# Tuning a minibinder against a MarR family regulator

The target is a MarR family transcriptional regulator from Actinomycetota, or possibly one domain of it.

Target sequence: METETAREAELASALRLSVMRLSRRMRQERSSRLTPTQTSALATLERHGPMTLGEIAAHERVQPPSMTRVIAHLAVTGLVERRPHPTDGRQVIAEVTEAGRALLEDDRRRRDEWLTDRLAELSLEEIAALNRAAPILDALAGS

Starting minibinder: SGSSEEDEDLLLVLALEMVIFLNKVFDMPEDEAREEFEELIRNNPIMRSLSPGMTNVVRSILEEFLRERDS

Modelled complex:
């Protein structure tokens, strides 16, 4: 009970340290073309399809004037297209372009390759640990 | 050393699952990333098996990642 709580706390500390170190390194593998907010807005459009600027701002939890500037930058660089809303001309709809999709796919590919290379560095003992976990995953999935 | 080796195995598996998950949500808005995380907790066999305490730790790691990503 006390031993289990202390053990859990030690595991928690090690987990946080390991994951955060890896995640900071992973962030270095992205393209330097876009800010995080620009990337998130672009990915939201890719994922959800065309959206009004107001909808994107609400989704990103960003103020509308800030999102207008983000979308304008994406449009100027060819990653997003803007058009009037079909029934309310005061609203603007943004949609990701093929160039925008390609940029996101390239960023994801770079991170995936980096992660794959890190996994290839695992020791035989670490690979054995993953192999021990596989039957547990199968059992839990009801295989 | 059963408990120490088992802890190292669990640490490795959890760290890999978390890194794979953080890579998946890397470019998602915070609210979508949190929704994906709750789906992970519900559906991933390893995550489902965690104590409430460990689940909260894993959630706090997501929140720290999101803060660092956006700063």
């Amino acid at each position: 009970m006390e031993t289990e709580t202390a053990r859990e706390a030690e595991l928690a500390s090690a987990l946080r340290l390991s994951v955060m170190r890896l995640s900071r390194r992973m962030r270095q593998e992205r393209s330097s073309r876009l800010t995080p907010t620009q990337t998130s807005a672009l990915a939201t459009l890719e994922r959800h399809g065309p959206m009004t600027l107001g909808e994107i701002a609400a989704h990103e939890r960003v103020q509308p004037p800030s999102m207008t500037r983000v979308i304008a930058h994406l449009a100027v660089t060819g990653l997003v297209e803007r058009r009037p809303h079909p029934t309310d001309g005061r609203q603007v709809i943004a949609e990701v372009t093929e160039a925008g999709r390609a940029l996101l796919e390239d960023d994801r590919r770079r991170r995936d390759e980096w992660l794959t290379d890190r996994l290839a560095e695992l020791s035989l003992e670490e690979i054995a640990a993953l192999n021990r976990a596989a039957p547990i995953l199968d059992a839990l999935a009801g295989s | 050393s059963g408990s120490s080796e088992e802890d190292e195995d669990l640490l490795l598996v959890l760290a890999l699952e978390m890194v794979i998950f953080l890579n998946k949500v890397f470019d998602m808005p915070e609210d979508e990333a949190r929704e994906e995380f709750e789906e992970l907790i519900r559906n991933n066999p390893i995550m489902r098996s965690l104590s409430p305490g460990m689940t909260n730790v894993v959630r706090s790691i997501l929140e720290e990642f999101l803060r660092e990503r956006d700063s």

All structures and binding effects described here come from computer predictions, not from laboratory measurements.

## Helix 1, the loop after it and helix 4

The first step pairs the binder mutations L14A and F26M, which together are expected to hurt badly. In helix 1, L14 rests against target L15, whereas the short alanine keeps no stable contact. In the loop, F26 lies against target R27, R30 and R111; methionine trades R30 for target M26. Both mutations give up nonpolar bulk, a plausible cost, but their shares cannot be separated. The starting design remains the current lead.

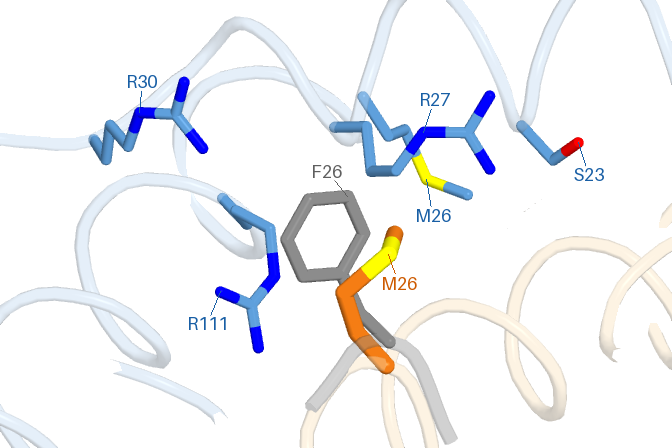
Binder F26M near target M26, R27, R30 and R111, with the old side chain in gray, the new one in orange and target residues in blue. Throughout, dashed lines are the polar contacts of just the one model drawn; the description keeps to bonds found in a majority of the models.

Combining A15D in helix 1 with G53L in helix 4 is expected to reduce affinity sharply. Binder A15 only grazes target L15 and V19, and G53 grazes target E8. The variant cannot be placed reliably, so its contacts are unknown. A charge beside nonpolar residues could be responsible, as could a leucine where there was no side chain.

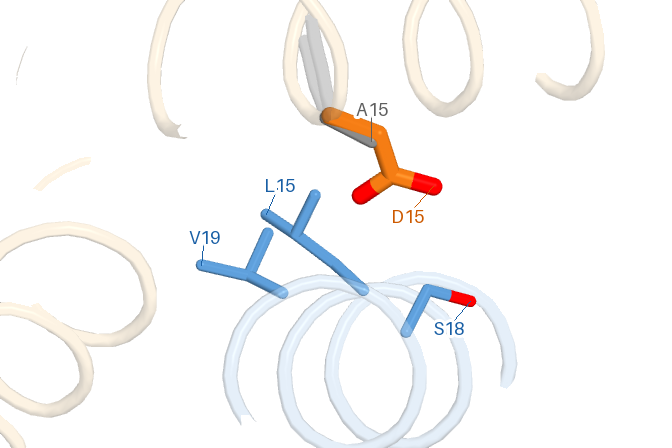
Binder A15D, overlaid on the earlier design's pose, beside target L15, S18 and V19.

Back in the loop, D27V is expected to hurt. The binder's aspartate touches target A43 and forms a salt bridge with target R108. Valine keeps A43 and adds target T39, but it cannot pair with an arginine. The charge pair seems to be worth more than the extra nonpolar contact.

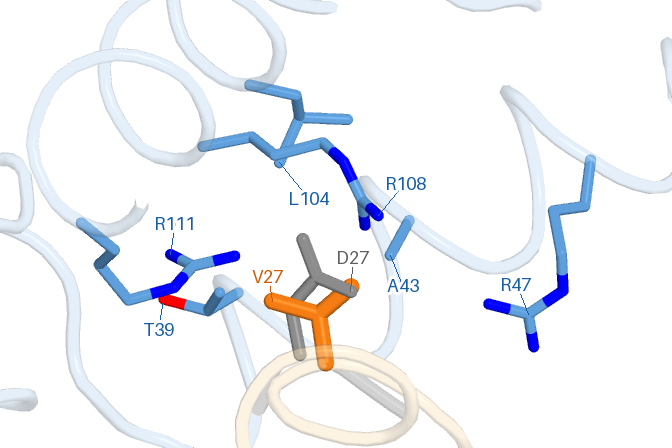
Binder D27V among target T39, A43, R47, R108 and R111.

L14M should leave predicted affinity about where it is. Methionine meets target L15 just as the binder's leucine does, which suggests that either long nonpolar side chain can cover this spot. The current lead keeps its leucine.

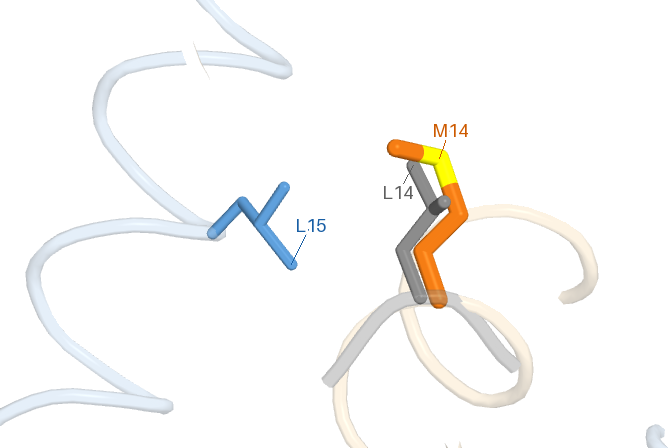
Binder L14M next to target L15.

In helix 4, E64D is also expected to make little difference. Binder E64 forms salt bridges with target R16 and R24 and leans on target M20. The shorter aspartate holds R16 and M20 but loses R24, so that bridge appears dispensable. The mutation is not carried forward.

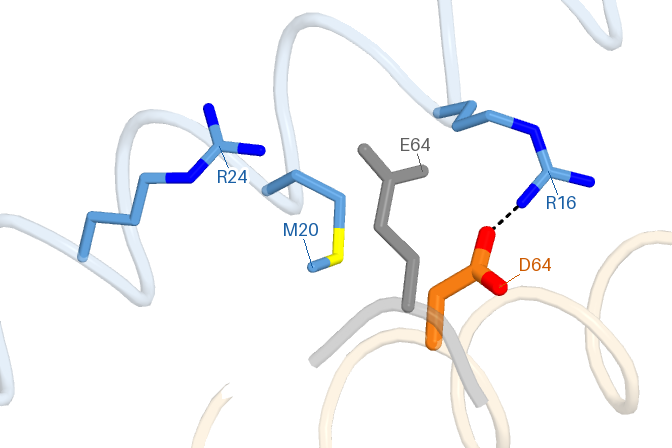
Binder E64D with target R16, M20 and R24.

D27Y together with R69Y is expected to hurt severely. On the binder's loop, Y27 touches target T39, A43 and L104 and hydrogen bonds to target D107 and R111, while its backbone bonds to target R47. At the end of helix 4, R69 only brushes target R27 and P36, and Y69 hydrogen bonds to the backbone of P36. More contacts need not make a better design. As with valine, the salt bridge to target R108 disappears, which may explain part of the loss, though R69Y could contribute too.

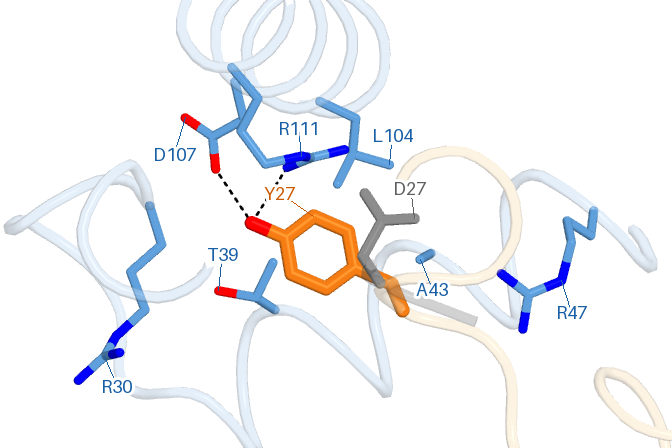
Binder D27Y surrounded by target T39, A43, R47, L104, D107 and R111.

## The facing surfaces of helices 1 and 4

A large drop in affinity is expected from L10E with F65L. Binder L10 lies against target L11, and glutamate gives up that nonpolar contact. Binder F65 touches target S23; leucine keeps it and adds target M20. Elsewhere, binder M54 loses target A12 and binder E64 loses its bridge to target R24. Replacing a nonpolar contact with a charge is a reasonable suspect, but neither mutation is tested alone.

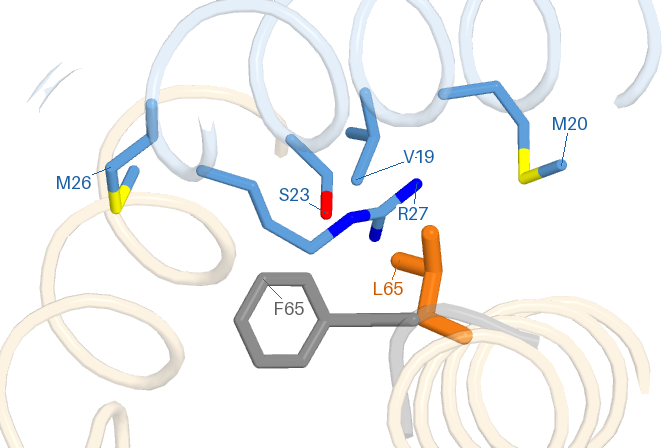
Binder F65L near target V19, M20, S23 and R27.

The next step, L10T with I61Y, is expected to hurt heavily as well. In the current lead, L10 covers target L11, and I61 in helix 4 nestles against target L15, R16 and V19. No trustworthy arrangement emerges for the variant. Threonine may be too small and polar for its site, or tyrosine too large for the space isoleucine fills.

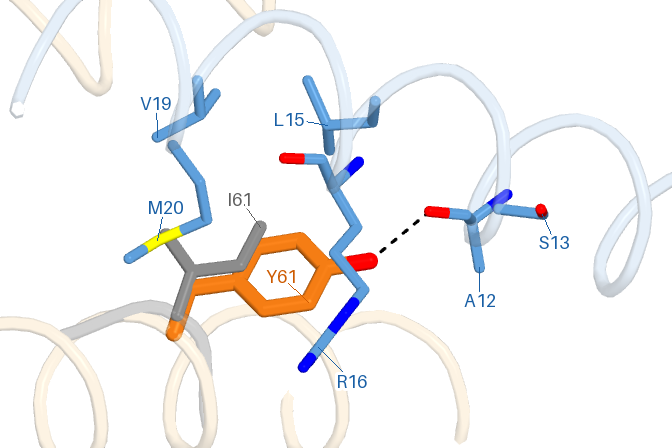
Binder I61Y among target A12, L15, R16, V19 and M20.

Within helix 1, L16D and N23R are jointly expected to reduce affinity greatly. Binder L16 sits against target L119 and L130, while N23 touches target M26 and hydrogen bonds to target R111 and D112. Again the complex is too uncertain to read. Aspartate would bring a charge to a pair of leucines, and arginine would put a long, positive side chain near target R111; either could be disruptive.

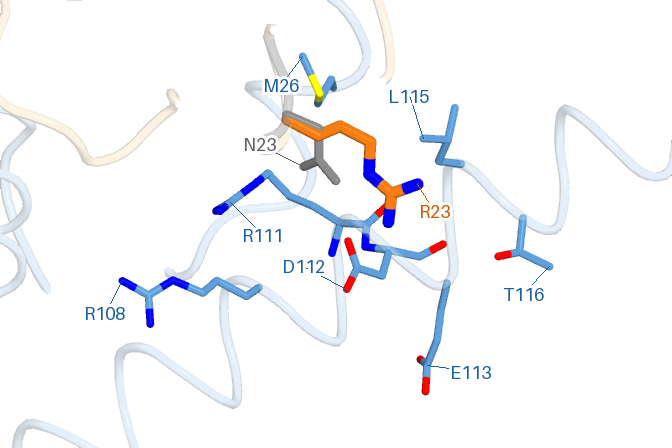
Binder N23R, overlaid on the earlier design's pose, near target M26, R111, D112 and L115.

On its own, I61E is expected to hurt a great deal. The binder loses the isoleucine that fits against target L15, R16 and V19, and it no longer has a dependable modelled position. Although R16 might look like a partner for glutamate, the result suggests that this site chiefly needs nonpolar contact with L15 and V19.

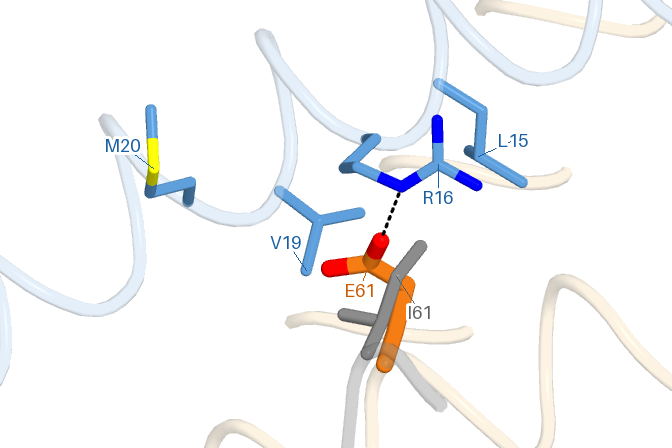
Binder I61E facing target L15, R16, V19 and M20.

## The loop and the amino-terminal end

P29S, in the loop leading into helix 2, is expected to enhance affinity. The binder's proline presses against target H59 and E60, whereas serine only skims these and target S40 and R47. Binder F26 also loses touch with target R30. The contacts do not explain the gain, though a small residue without proline's rigid ring may let the loop settle more comfortably. This variant becomes the current lead.

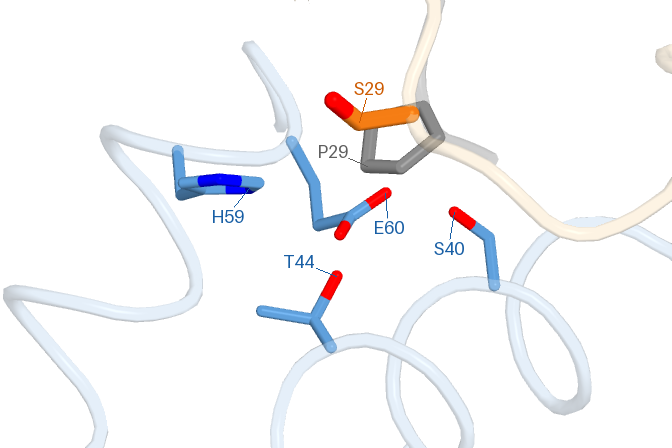
Binder P29S near target S40, T44, H59 and E60.

Made on that new lead, L11F is expected to reduce affinity. Binder L11, in helix 1, touches target L11, A14 and L15. Phenylalanine retains them and reaches target S18, while far along the interface binder E32 loses its hydrogen bond to target H59. The larger ring may nudge the binder out of its preferred position.

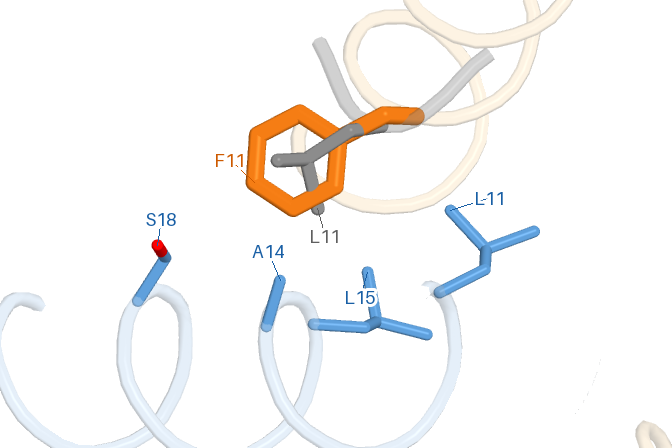
Binder L11F against target L11, A14, L15 and S18.

No real change in affinity is expected from S4E. At the start of the binder's helix 1, neither serine nor glutamate makes a lasting contact with the target, so the added charge has no evident partner. Serine stays.

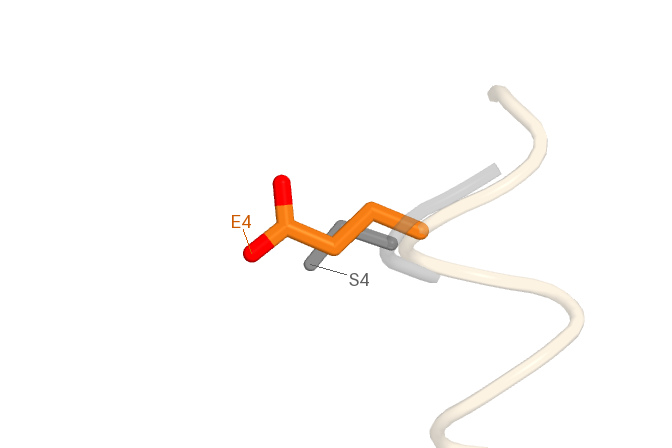
Binder S4E, with no target residue close enough to be drawn.

## Helix 4 and helix 1 near target V19

I61T combined with D70N is expected to hurt. Binder T61 keeps target V19 and gains M20, but lets go of target L15 and R16. At the binder's tail, aspartate and asparagine alike just brush target P36. Binder V19 also loses target V19, and binder M54 loses target E8. The smaller, more polar threonine is the likelier cause, in line with I61E, although this step does not isolate it.

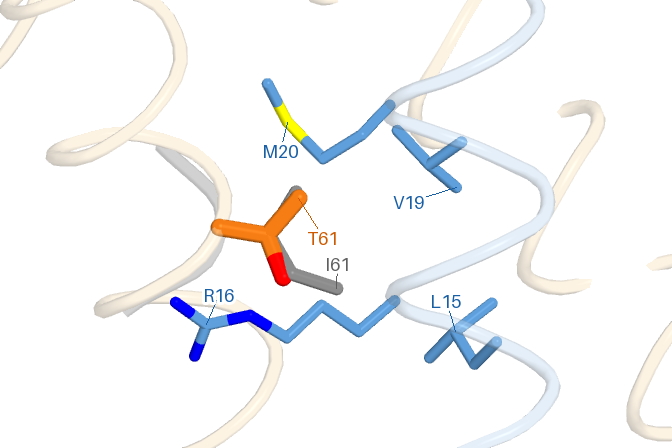
Binder I61T beside target L15, R16, V19 and M20.

The pair E17A and V57T is expected to be roughly neutral. Binder E17, in helix 1, has no stable target contact, and alanine comes only marginally near target I136 and L140. In helix 4, threonine touches target A12 just as the similarly shaped valine does. Binder L40 gains a contact with target L140, without evident benefit. Neither mutation is kept.

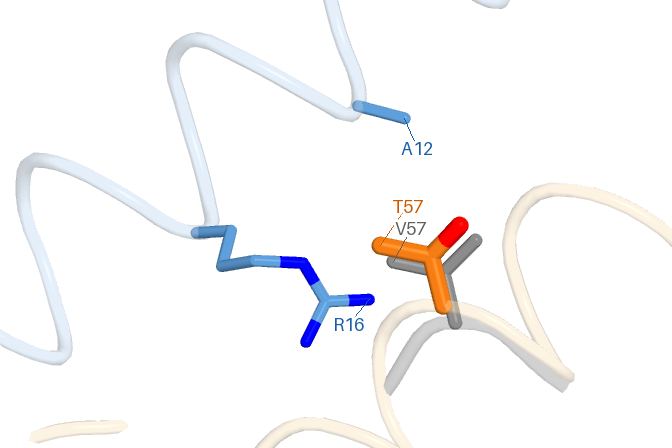
Binder V57T near target A12 and R16.

Together, L22F and M28Y are expected to help. In helix 1, binder L22 hardly reaches target V19, S23 and M26, whereas phenylalanine makes firm contact with V19. In the loop, tyrosine lies against target R47, as methionine did. The phenylalanine may fill spare room, and an aromatic ring is a good partner for arginine's flat, charged end, but the credit belongs to the pair. Both join S29 in the current lead.

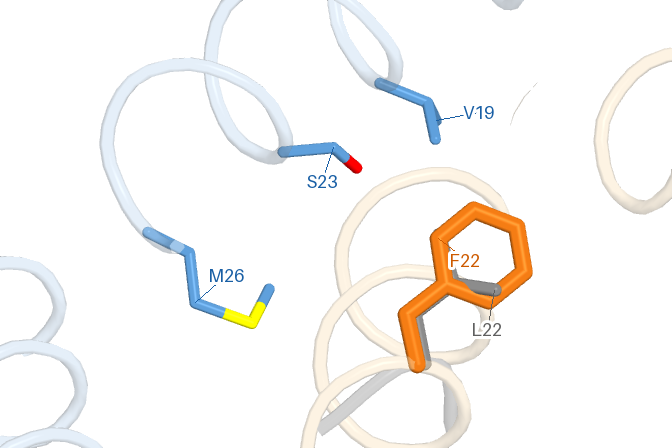
Binder L22F with target V19, S23 and M26.

## Polar side chains around the interface

N23W with S51Y is expected to reduce affinity drastically. Binder N23 now touches target M26 and L115 and hydrogen bonds to target R111 and D112. Tryptophan touches M26, D112 and L115 but makes neither bond. In the loop before helix 4, binder S51 hydrogen bonds to target E8, while tyrosine merely rests against it. Binder L11 and L14 both lose target L15, despite new contacts elsewhere. The bulky rings appear to sacrifice polar pairing and disturb the fit of helix 1, though their separate effects are unknown.

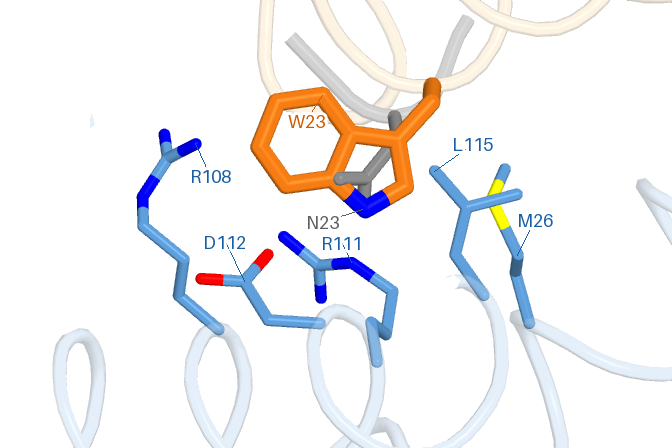
Binder N23W among target M26, R111, D112 and L115.

S29Q is expected to hurt. Where the binder's serine only skims the target, glutamine presses against target H59 and E60 and hydrogen bonds to the backbone of H59. Nearby, binder D31 loses its close packing with target R61. Proline and glutamine both sit against H59 and E60, and both fare worse than serine, so this position seems to prefer a small side chain that leaves room. The current lead keeps S29.

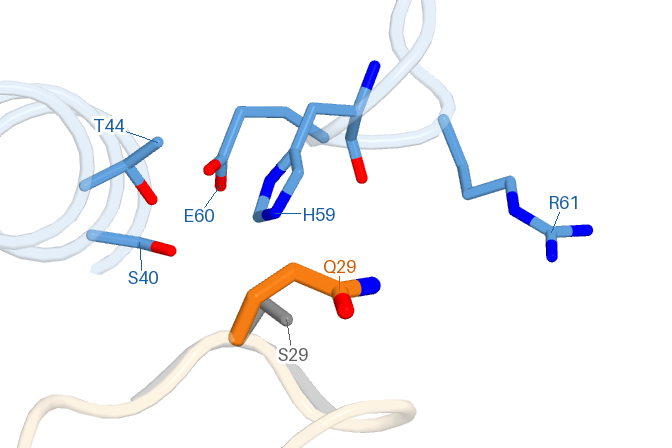
Binder S29Q near target S40, H59, E60 and R61.

## What this target wants from a binder

The best design carries L22F, M28Y and P29S. It is expected to bind much more strongly than the starting design, and its interface is predicted with confidence.

Final sequence: SGSSEEDEDLLLVLALEMVIFFNKVFDYSEDEAREEFEELIRNNPIMRSLSPGMTNVVRSILEEFLRERDS

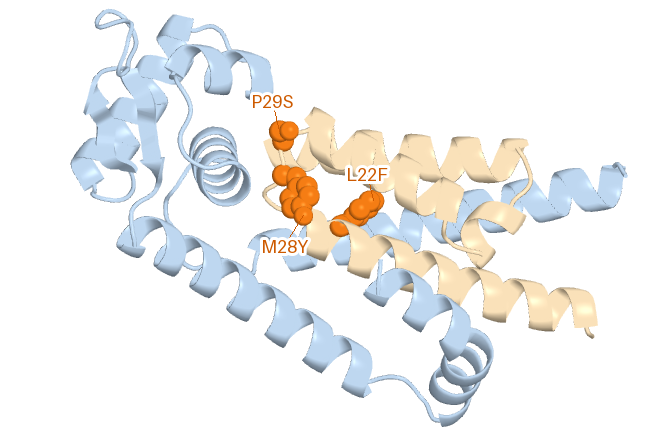
The whole final complex, with the target in pale blue, the binder in pale orange and the side chains that differ from the start as orange spheres.

The predictions favor a closely fitted nonpolar core. Binder L10, L11, L14, M18, V19, F22, M54 and I61 cover the target helix bearing L11, A12, L15 and V19, while binder L12 and L16 meet target L130. Position 61 does best with isoleucine among the residues tried, and position 11 prefers leucine to phenylalanine. Position 14 accepts leucine or methionine. Aromatic residues at 22 and 28 are favored as a pair.

Around that core, the models favor specific polar partners: binder D27 for target R108 and R47, N23 for target R111 and D112, and S51 for target E8, though the last two are changed only in paired mutations. Acidic binder residues at 7, 9, 31, 32, 64 and 68 also pair with target arginines; of these only 64 is varied, and it tolerates either acid. Position 29 does best with a small serine.

The predictions argue against putting charges into the nonpolar core, removing the acid at binder position 27, and enlarging side chains that already fit just to gain contacts.